Q: A phenylalanine on a strand of the target lies amid the contacts made by an 87-residue minibinder. The target is the gliding motility-associated lipoprotein GldD, from an unclassified Prevotella.

Target sequence: MPRPEGYPRIALYEAVYRSDSIGPVIFESNAGTAVTERRQGADGTGWLTLAYPRYGATLYLTASPATASTLGGIIDNRLERISLNIGGATTELTELTGKGGWHGRVTLTPSGSATPLQILATSPRGDCVVSGALFLEGAATATSPDSLAPALEAVRDDLIHAVNALR

Starting binder: SEEDFTPEEREKFVEKFLNLAEEFGPINEEERKKLKELATKLGKLGIKELRKILKKNQPPEFRKLLAIINAVLIQILRERRERERRR

This is the structural model for those sequences.
């Protein structure tokens, strides 16, 4: 599909993946991303930060250990954050159960948000929640929504892959 | 003026800032208090000063903070535009 005249196309990363740990969880990241931070807290919480430099965007991921008594609160808190980040903007939701039994939600907000992609996934045993958001850098937020749309759709596909590959 | 936050928008700045800060992991009560104080100061600066902060070449350790400020600014300005259209 042709783009408007005068705006360069953003080169997409191929759909090729690598395994990265987020605490006790294995997350499959687009192989073109760069890990800019990985941490683990004393409570077993893991953080993984993935840069998509061509898109001017960074994906911040957290793996949160859960128990039967804490799981509902974690999920509710993350759903509230997703809602606040979306506001009233038009949003596309993809829900799936991945091959490893993880139940996932991926939201894409094509315009009007600096966090256009969000993920929330719950382990089949309810003992871990993976959540995260893609943040646009300041320069990327000046980019036309039409020009960024293919990159955002590609990241959505990466996150759908990740839900399928979570373990 | 348009370059200043209203009192309601300043309150929402703090709320949205804390919400977005949690994208980087859970924050304890002490961290939340410190972040709330920071967000309050940032909200008082106003839109013009925040845009200046976002444009400057800042040290890498502020990358997360700048991402949060940028995201909150976008959200508040979007909500302002929506309110103005409904009027």
């Amino acid at each position: 599909m042709p783009r408007p005249e005068g705006y360069p196309r953003i080169a997409l990363y191929e759909a090729v993946y690598r395994s990265d740990s987020i605490g006790p969880v294995i997350f499959e990241s687009n192989a073109g991303t760069a890990v800019t931070e990985r941490r683990q807290g004393a409570d077993g919480t893991g953080w993984l930060t993935l840069a998509y430099p061509r898109y001017g965007a960074t994906l911040y991921l957290t793996a949160s250990p859960a128990t039967a008594s804490t799981l509902g609160g974690i999920i509710d808190n993350r759903l509230e954050r997703i809602s606040l980040n979306i506001g009233g903007a038009t949003t596309e939701l993809t829900e799936l159960t991945g091959k490893g039994g993880w139940h996932g939600r991926v939201t894409l907000t094509p315009s009007g948000s600096a966090t256009p992609l969000q993920i929330l996934a719950t382990s089949p045993r309810g003992d871990c929640v993976v959540s995260g958001a893609l943040f646009l850098e300041g320069a990327a937020t000046a980019t036309s929504p039409d020009s960024l749309a293919p990159a955002l759709e590609a990241v959505r596909d990466d996150l759908i892959h990740a839900v399928n590959a979570l373990r | 003026s348009e370059e200043d936050f209203t009192p309601e928008e300043r309150e929402k700045f703090v709320e949205k800032f804390l919400n977005l800060a949690e994208e980087f992991g859970p924050i304890n009560e002490e961290e939340r208090k410190k972040l709330k104080e920071l967000a309050t100061k940032l909200g008082k600066l106003g839109i013009k000063e925040l845009r200046k902060i976002l444009k400057k070449n800042q040290p890498p350790e502020f990358r997360k903070l700048l991402a949060i400020i940028n995201a909150v600014l976008i959200q508040i300005l979007r909500e302002r535009r929506e309110r103005e259209r409904r009027r």

How do the two meet?

A: Every structure and outcome here is a model's prediction, not an experimental finding. That phenylalanine, target Phe135, touches Leu20, Glu23 and Phe24 on binder helix 1, and Ala67 and Ala71 on binder helix 4. Helix 1 also meets target Arg78, Arg81 and Asn85, while helix 4 reaches the target's Gly112 loop.

Q: The binder's own Arg78, on helix 4, hydrogen-bonds to the backbone of target Ile86 and Gly112. For binding, is p.Arg78Phe an upgrade or a downgrade?

A: A large predicted upgrade, and this mutant becomes the running best. The ring rests against target Ala89 and Gly112. These small loop residues probably offer a surface that suits a flat, nonpolar side chain.

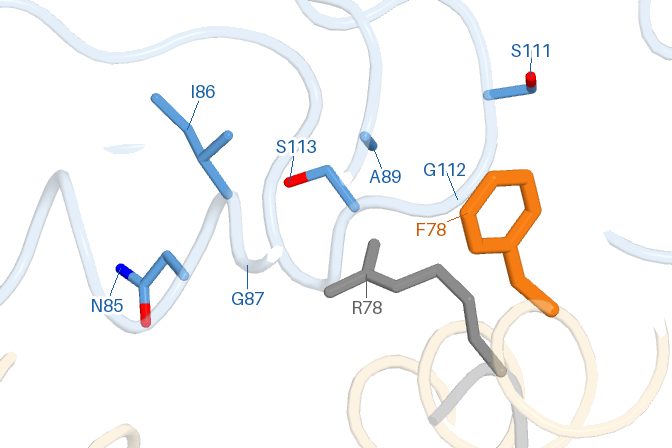
The p.Arg78Phe substitution near target Ala89 and Gly112, with the old side chain gray, the new one orange and target residues blue. Dashes in these pictures mark polar contacts in a single prediction; the text follows the consensus of the predictions, so the two can differ.

Q: Binder Leu54 grazes target Gly138, binder Arg63 grazes target Thr36 and Tyr60, and binder Gln75 hydrogen-bonds to the backbone of target Leu84 and Asn85. Are p.Leu54Ile, p.Arg63Glu and p.Gln75Met together likely to harm binding?

A: Yes, they are predicted to be harmful. Binder Met75 touches target Asn85 and Ser113 but cannot donate hydrogen bonds, a plausible cost, though no substitution is isolated.

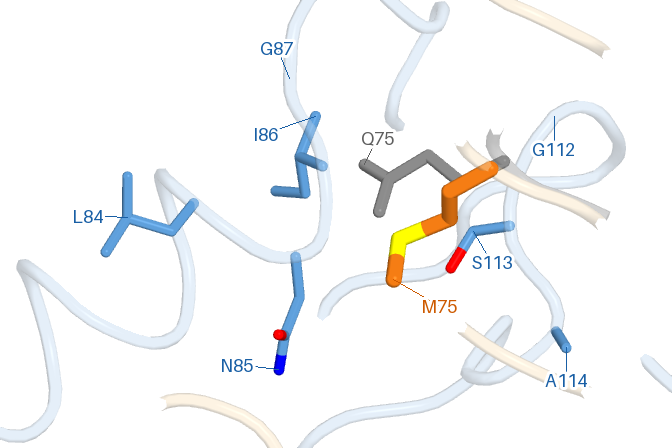
The p.Gln75Met substitution near target Leu84, Asn85 and Ser113.

Q: Binder Phe24 and Ala67 flank target Phe135, and binder Phe78 covers target Ala89 and Gly112. Would p.Phe24Trp, p.Ala67Ser and p.Phe78Leu make binding weaker or stronger?

A: Much weaker, by prediction. Binder Trp24 keeps the old ring's partners and Ser67 hydrogen-bonds to target Tyr60, but binder Leu78 misses target Ala89. Poorer coverage of that loop may contribute.

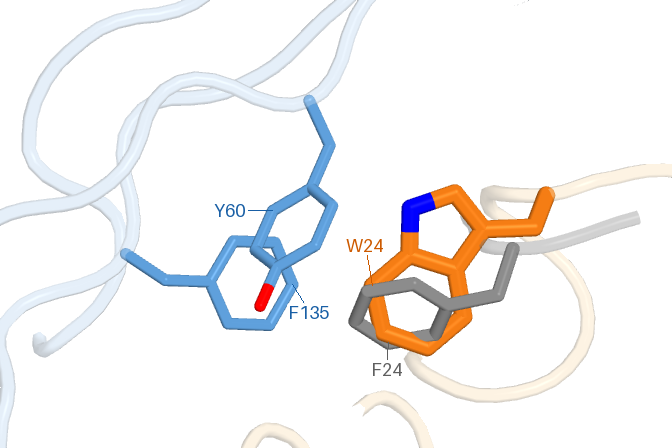
The p.Phe24Trp substitution beside target Tyr60 and Phe135.

Q: Binder Asn19 hydrogen-bonds to target Asn85, binder Lys64 forms a salt bridge with target Glu37, and binder Ala71 meets target Ala114 and Phe135. Is combining p.Asn19Arg, p.Lys64Tyr and p.Ala71Tyr likely to strengthen binding?

A: No, modelled binding weakens greatly, and no reliable bound arrangement emerges. Losing the salt bridge and crowding position 71 are possible causes.

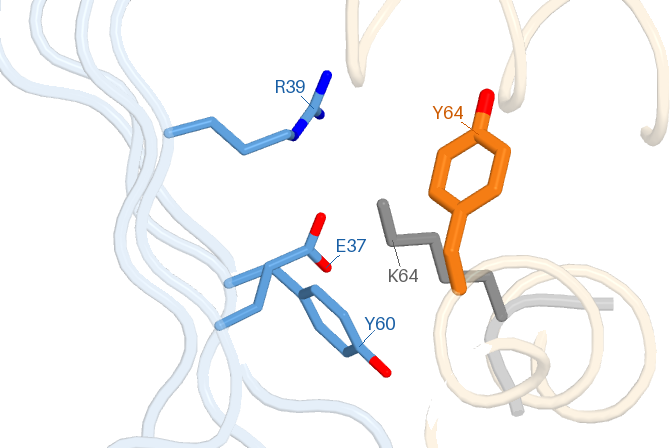
The p.Lys64Tyr substitution near target Glu37, Arg39 and Tyr60.

Q: Binder Phe24 lies against target Tyr60 and Phe135. Does p.Phe24Val alone improve recognition?

A: No, predicted recognition worsens. Valine reaches both rings, but its short, branched side chain probably fills the space less well and is less suited to a helix.

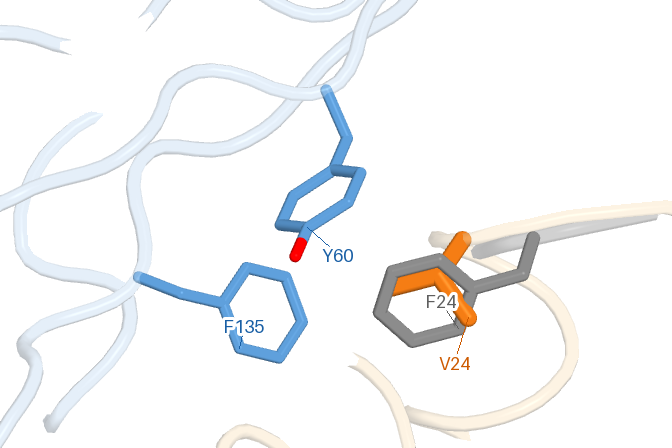
The p.Phe24Val substitution beside target Tyr60 and Phe135.

Q: Binder Glu23 and Lys64 pair with target Arg81 and Glu37 respectively, and binder Phe78 covers target Gly112. Is the mutant with p.Glu23Gly, p.Lys64Phe and p.Phe78Arg an upgrade or a downgrade?

A: A large computed downgrade, with the binder's placement uncertain. It removes the salt bridges and undoes the earlier gain at position 78, and glycine may also loosen helix 1.

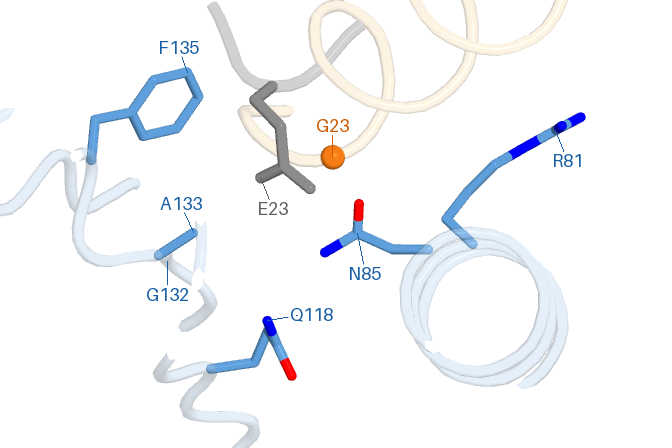
The p.Glu23Gly substitution near target Arg81, Asn85 and Phe135.

Q: Binder Glu23 also meets target Asn85 and Phe135, while binder Phe24 touches the target rings and binder Gln75 bonds to target backbone. Are p.Glu23Met, p.Phe24Met and p.Gln75Arg likely to be harmful?

A: No, they are predicted to be beneficial, and all join Phe78 in the running best. Binder Met23 spreads across target Arg78, Arg81, Ile82, Ala133 and Phe135, and binder Met24 keeps both ring contacts. Binder Arg75 hydrogen-bonds to the backbone of target Asn85, Ile86 and Gly112. Broader nonpolar contact may outweigh the lost salt bridge, but the credit belongs to the set.

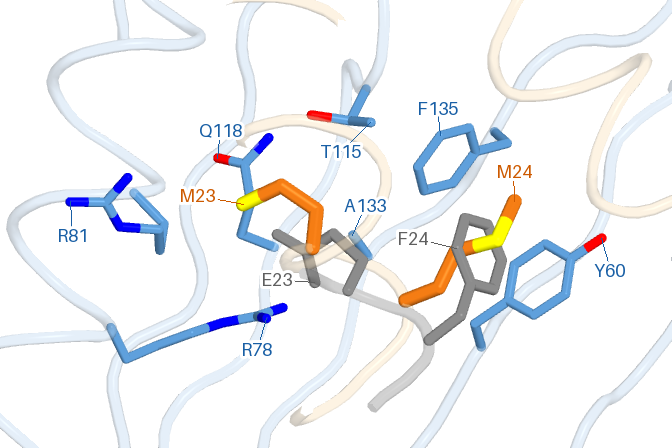
The p.Glu23Met and p.Phe24Met substitutions among target Tyr60, Arg81, Ala133 and Phe135.

Q: Binder Arg63 now pairs with target Glu137, binder Ala71 touches target Phe135, and binder Arg75 holds those backbone bonds. Would a mutant with p.Arg63Tyr, p.Ala71Phe and p.Arg75Tyr bind more weakly than the running best, or more strongly?

A: Far more weakly, as modelled, with no dependable structure of the complex. The rings may crowd the interface while sacrificing the arginines' polar contacts.

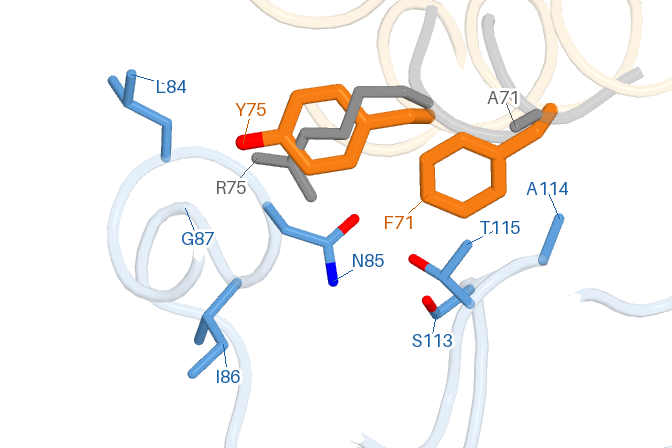
The p.Arg75Tyr and p.Ala71Phe substitutions near target Asn85, Ile86 and Ala114.

Q: Binder Leu20 only brushes target Asn85, Ala114, Thr115 and Phe135. Is p.Leu20Tyr likely to strengthen binding?

A: No, it is predicted to be about neutral, so leucine stays. Tyrosine hydrogen-bonds to target Asn85 and leans on target Thr115 and Phe135, but binder Asn19, Met23 and Arg75 give up contacts, perhaps cancelling the gain.

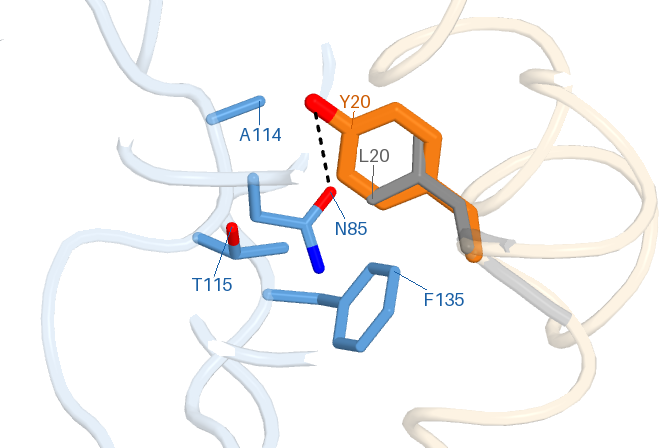
The p.Leu20Tyr substitution near target Asn85, Thr115 and Phe135.

Q: Binder Glu22 pairs with target Arg81, binder Arg75 bonds to target backbone, and the binder's own Arg81 skims target Thr143. Do p.Glu22Val, p.Arg75His and p.Arg81His improve recognition?

A: No, computed recognition worsens sharply. Binder Val22 cannot form the salt bridge, His81 makes no lasting contact, and His75 bonds only to target Asn85. The lost polar contacts probably matter.

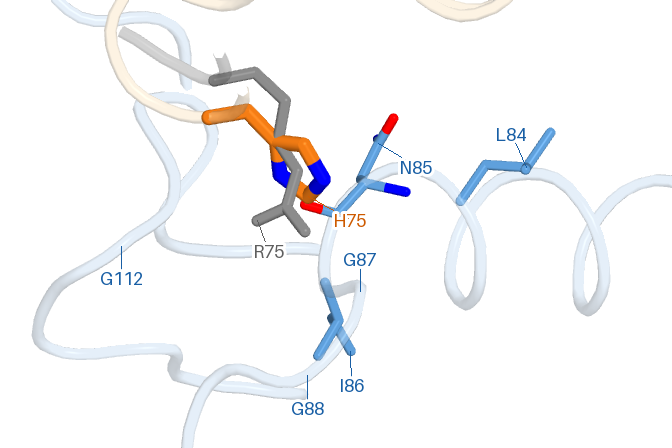
The p.Arg75His substitution near target Asn85, Ile86 and Gly112.

Q: Binder Met24 meets target Tyr60 and Phe135, the binder's loop residue Pro26 meets target Trp47 and Thr62, and binder Ile74 meets target Ala114 and Thr141. Are p.Met24Phe, p.Pro26Leu and p.Ile74Arg an upgrade or a downgrade?

A: A steep predicted downgrade. Binder Phe24 leaves target Tyr60, binder Leu26 loses steady contact, and binder Arg74 trades target Thr141 for a backbone bond to target Gly112. Replacing proline may reshape the loop, though its share is unknown.

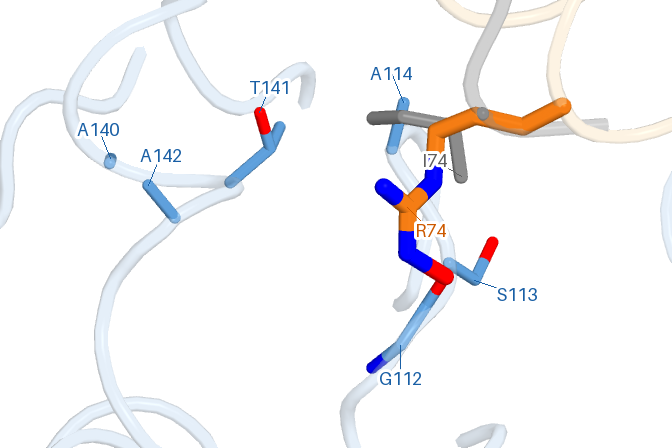
The p.Ile74Arg substitution near target Gly112, Ala114 and Thr141.

Q: In the binder, Arg10 has no stable partner, Leu20 makes only glancing contacts, and Ile74 touches target Ala114 and Thr141. Are p.Arg10Lys, p.Leu20His and p.Ile74Val likely to be harmful?

A: No, a benefit is predicted, and this mutant becomes the running best. Binder His20 hydrogen-bonds to target Asn85 and touches target Phe135, binder Val74 adds target Ser113, and binder Lys10 remains unengaged. A closer fit at 20 or 74 could explain it.

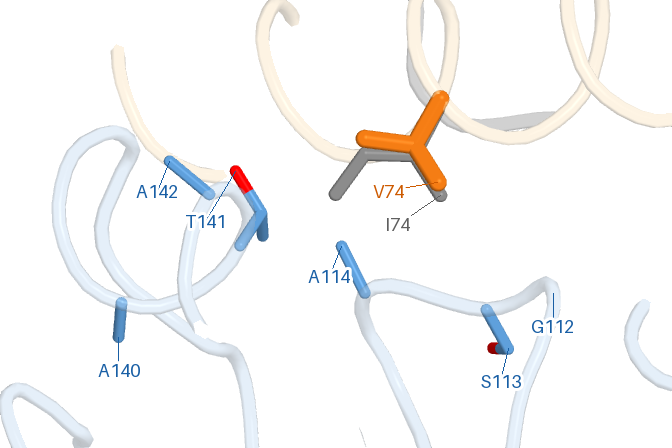
The p.Ile74Val substitution near target Ser113, Ala114 and Thr141.

Q: Binder Met24 sits against target Tyr60 and Phe135, binder Ile68 grazes the latter, and binder Asn70 hydrogen-bonds to the backbone of target Leu136. Would p.Met24Gln, p.Ile68Met and p.Asn70Leu make binding weaker or stronger?

A: Much weaker is the prediction, and the binder cannot be placed with confidence. A polar group facing rings and a nonpolar group replacing a hydrogen bond may both be mismatches.

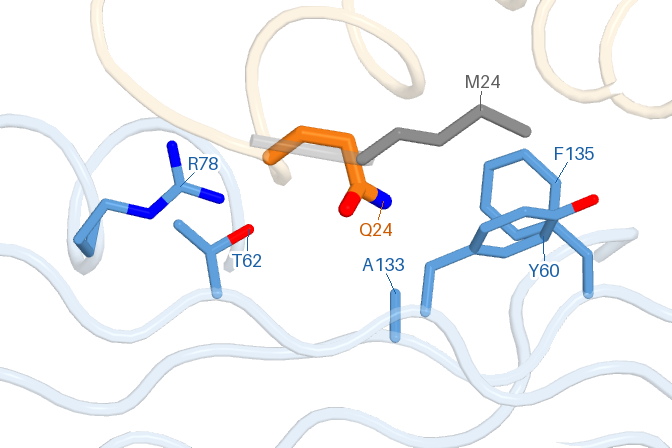
The p.Met24Gln substitution near target Tyr60, Thr62 and Phe135.

Q: Binder Glu22 pairs with target Arg81, while binder Arg63 and Ile68 now just skim the target. Are p.Glu22Asp, p.Arg63Lys and p.Ile68Lys likely to strengthen binding?

A: No, they are expected to weaken it greatly. Binder Asp22 keeps the salt bridge, but binder Lys68 has no steady partner, and binder Asn19 and His20 lose hydrogen bonds. The shorter acid or the new charge at 68 may shift helix 1.

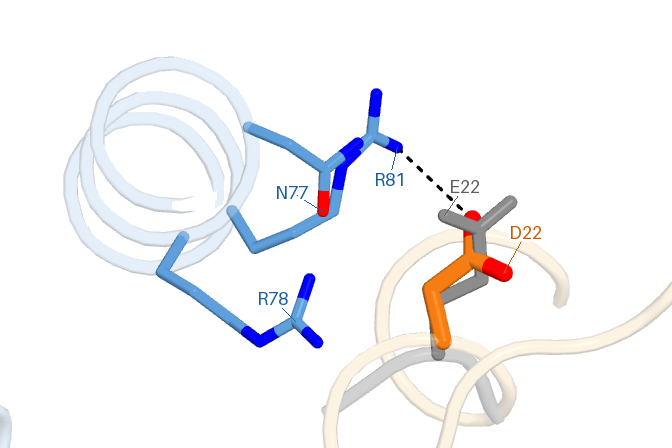
The p.Glu22Asp substitution near target Asn77, Arg78 and Arg81.

Q: Binder Ala71 touches target Phe135. Does p.Ala71Met improve recognition?

A: No, modelled recognition is far worse. Methionine adds target Ala114 and Leu136, but binder Val74 loses target Ser113 and Ala114, and binder Met23 loses target Asn85. The extra bulk probably wedges the surfaces apart.

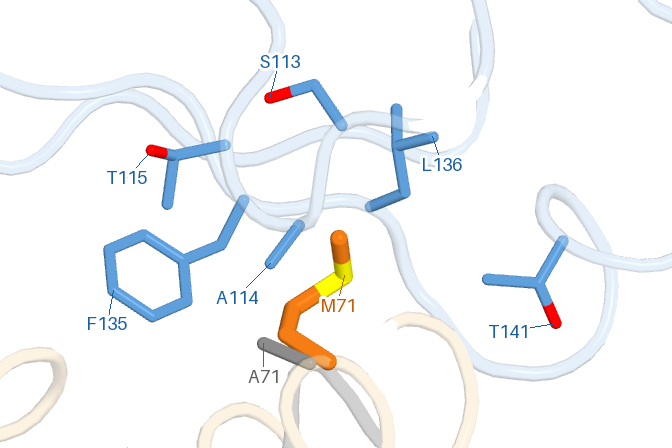
The p.Ala71Met substitution near target Ala114, Phe135 and Leu136.

Q: Along the same binder helix, Val74 meets target Ser113, Ala114 and Thr141, and binder Arg75 bonds to the backbone of target Ile86 and Gly112. Are p.Ala71Gln, p.Val74Ile and p.Arg75Lys an upgrade or a downgrade?

A: A large predicted downgrade. Binder Gln71 hydrogen-bonds to target Asn85, Ser113 and Thr115, binder Lys75 still reaches backbone, and binder Ile74 loses target Ser113. These contacts do not readily explain the drop, though bulk at 71 is again a suspect.

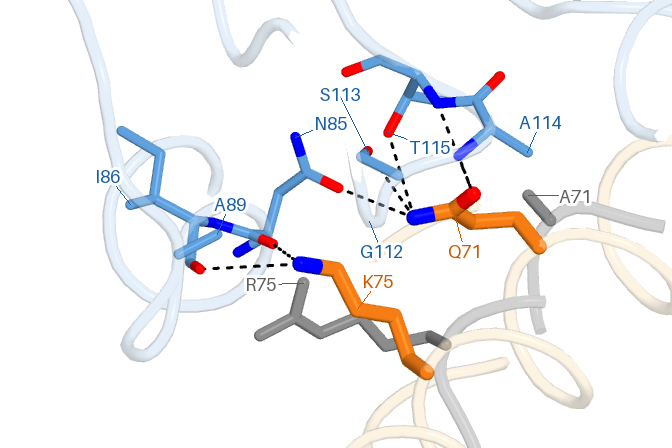
The p.Arg75Lys and p.Ala71Gln substitutions near target Asn85, Ile86, Ser113 and Thr115.

Q: Binder Asn19 hydrogen-bonds to target Arg81 and touches target Leu84. Is p.Asn19Tyr likely to be harmful?

A: No, it is predicted to be roughly neutral, and the running best stands. Tyrosine lies on target Leu84 and Asn85 and bonds to the former's backbone, but binder His20 and Glu22 lose hydrogen bonds, suggesting an even trade.

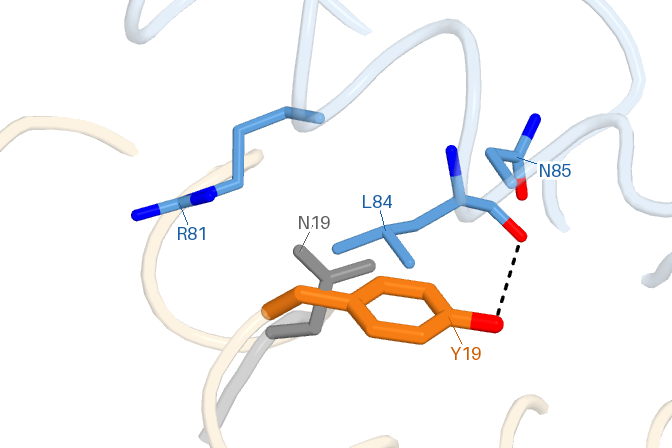
The p.Asn19Tyr substitution near target Arg81, Leu84 and Asn85.

Q: Which design is best overall?

A: The one carrying p.Arg10Lys, p.Leu20His, p.Glu23Met, p.Phe24Met, p.Ile74Val, p.Gln75Arg and p.Arg78Phe. Its predicted binding is far better than the starting design's, and its interface is modelled confidently.

Its sequence: SEEDFTPEEKEKFVEKFLNHAEMMGPINEEERKKLKELATKLGKLGIKELRKILKKNQPPEFRKLLAIINAVLVRILFERRERERRR

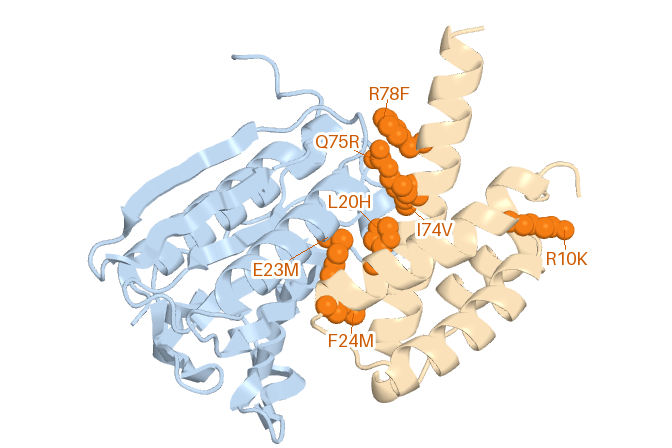
The whole final complex, with the target pale blue, the binder pale orange and side chains that differ from the start as orange spheres.

Q: What does this target want from a binder?

A: The predictions favor nonpolar cover for target Phe135 and Tyr60, supplied by binder Met23 and Met24, with small alanines at 67 and 71. Against the target's Gly112 loop they favor binder Phe78, the only gain traced to a single substitution, with compact Val74 and the hydrogen-bond donor Arg75 nearby. Around the edge, the favored design has binder Asn19 and Glu22 facing target Arg81, binder His20 facing target Asn85, binder Lys64 facing target Glu37, and binder Asn70 facing the backbone of target Leu136. Most of these preferences rest on combined substitutions.

The predictions argue against valine at binder position 24, against stripping those polar contacts, and above all against enlarging binder Ala71. An added contact seems to help little when it costs neighboring residues their own.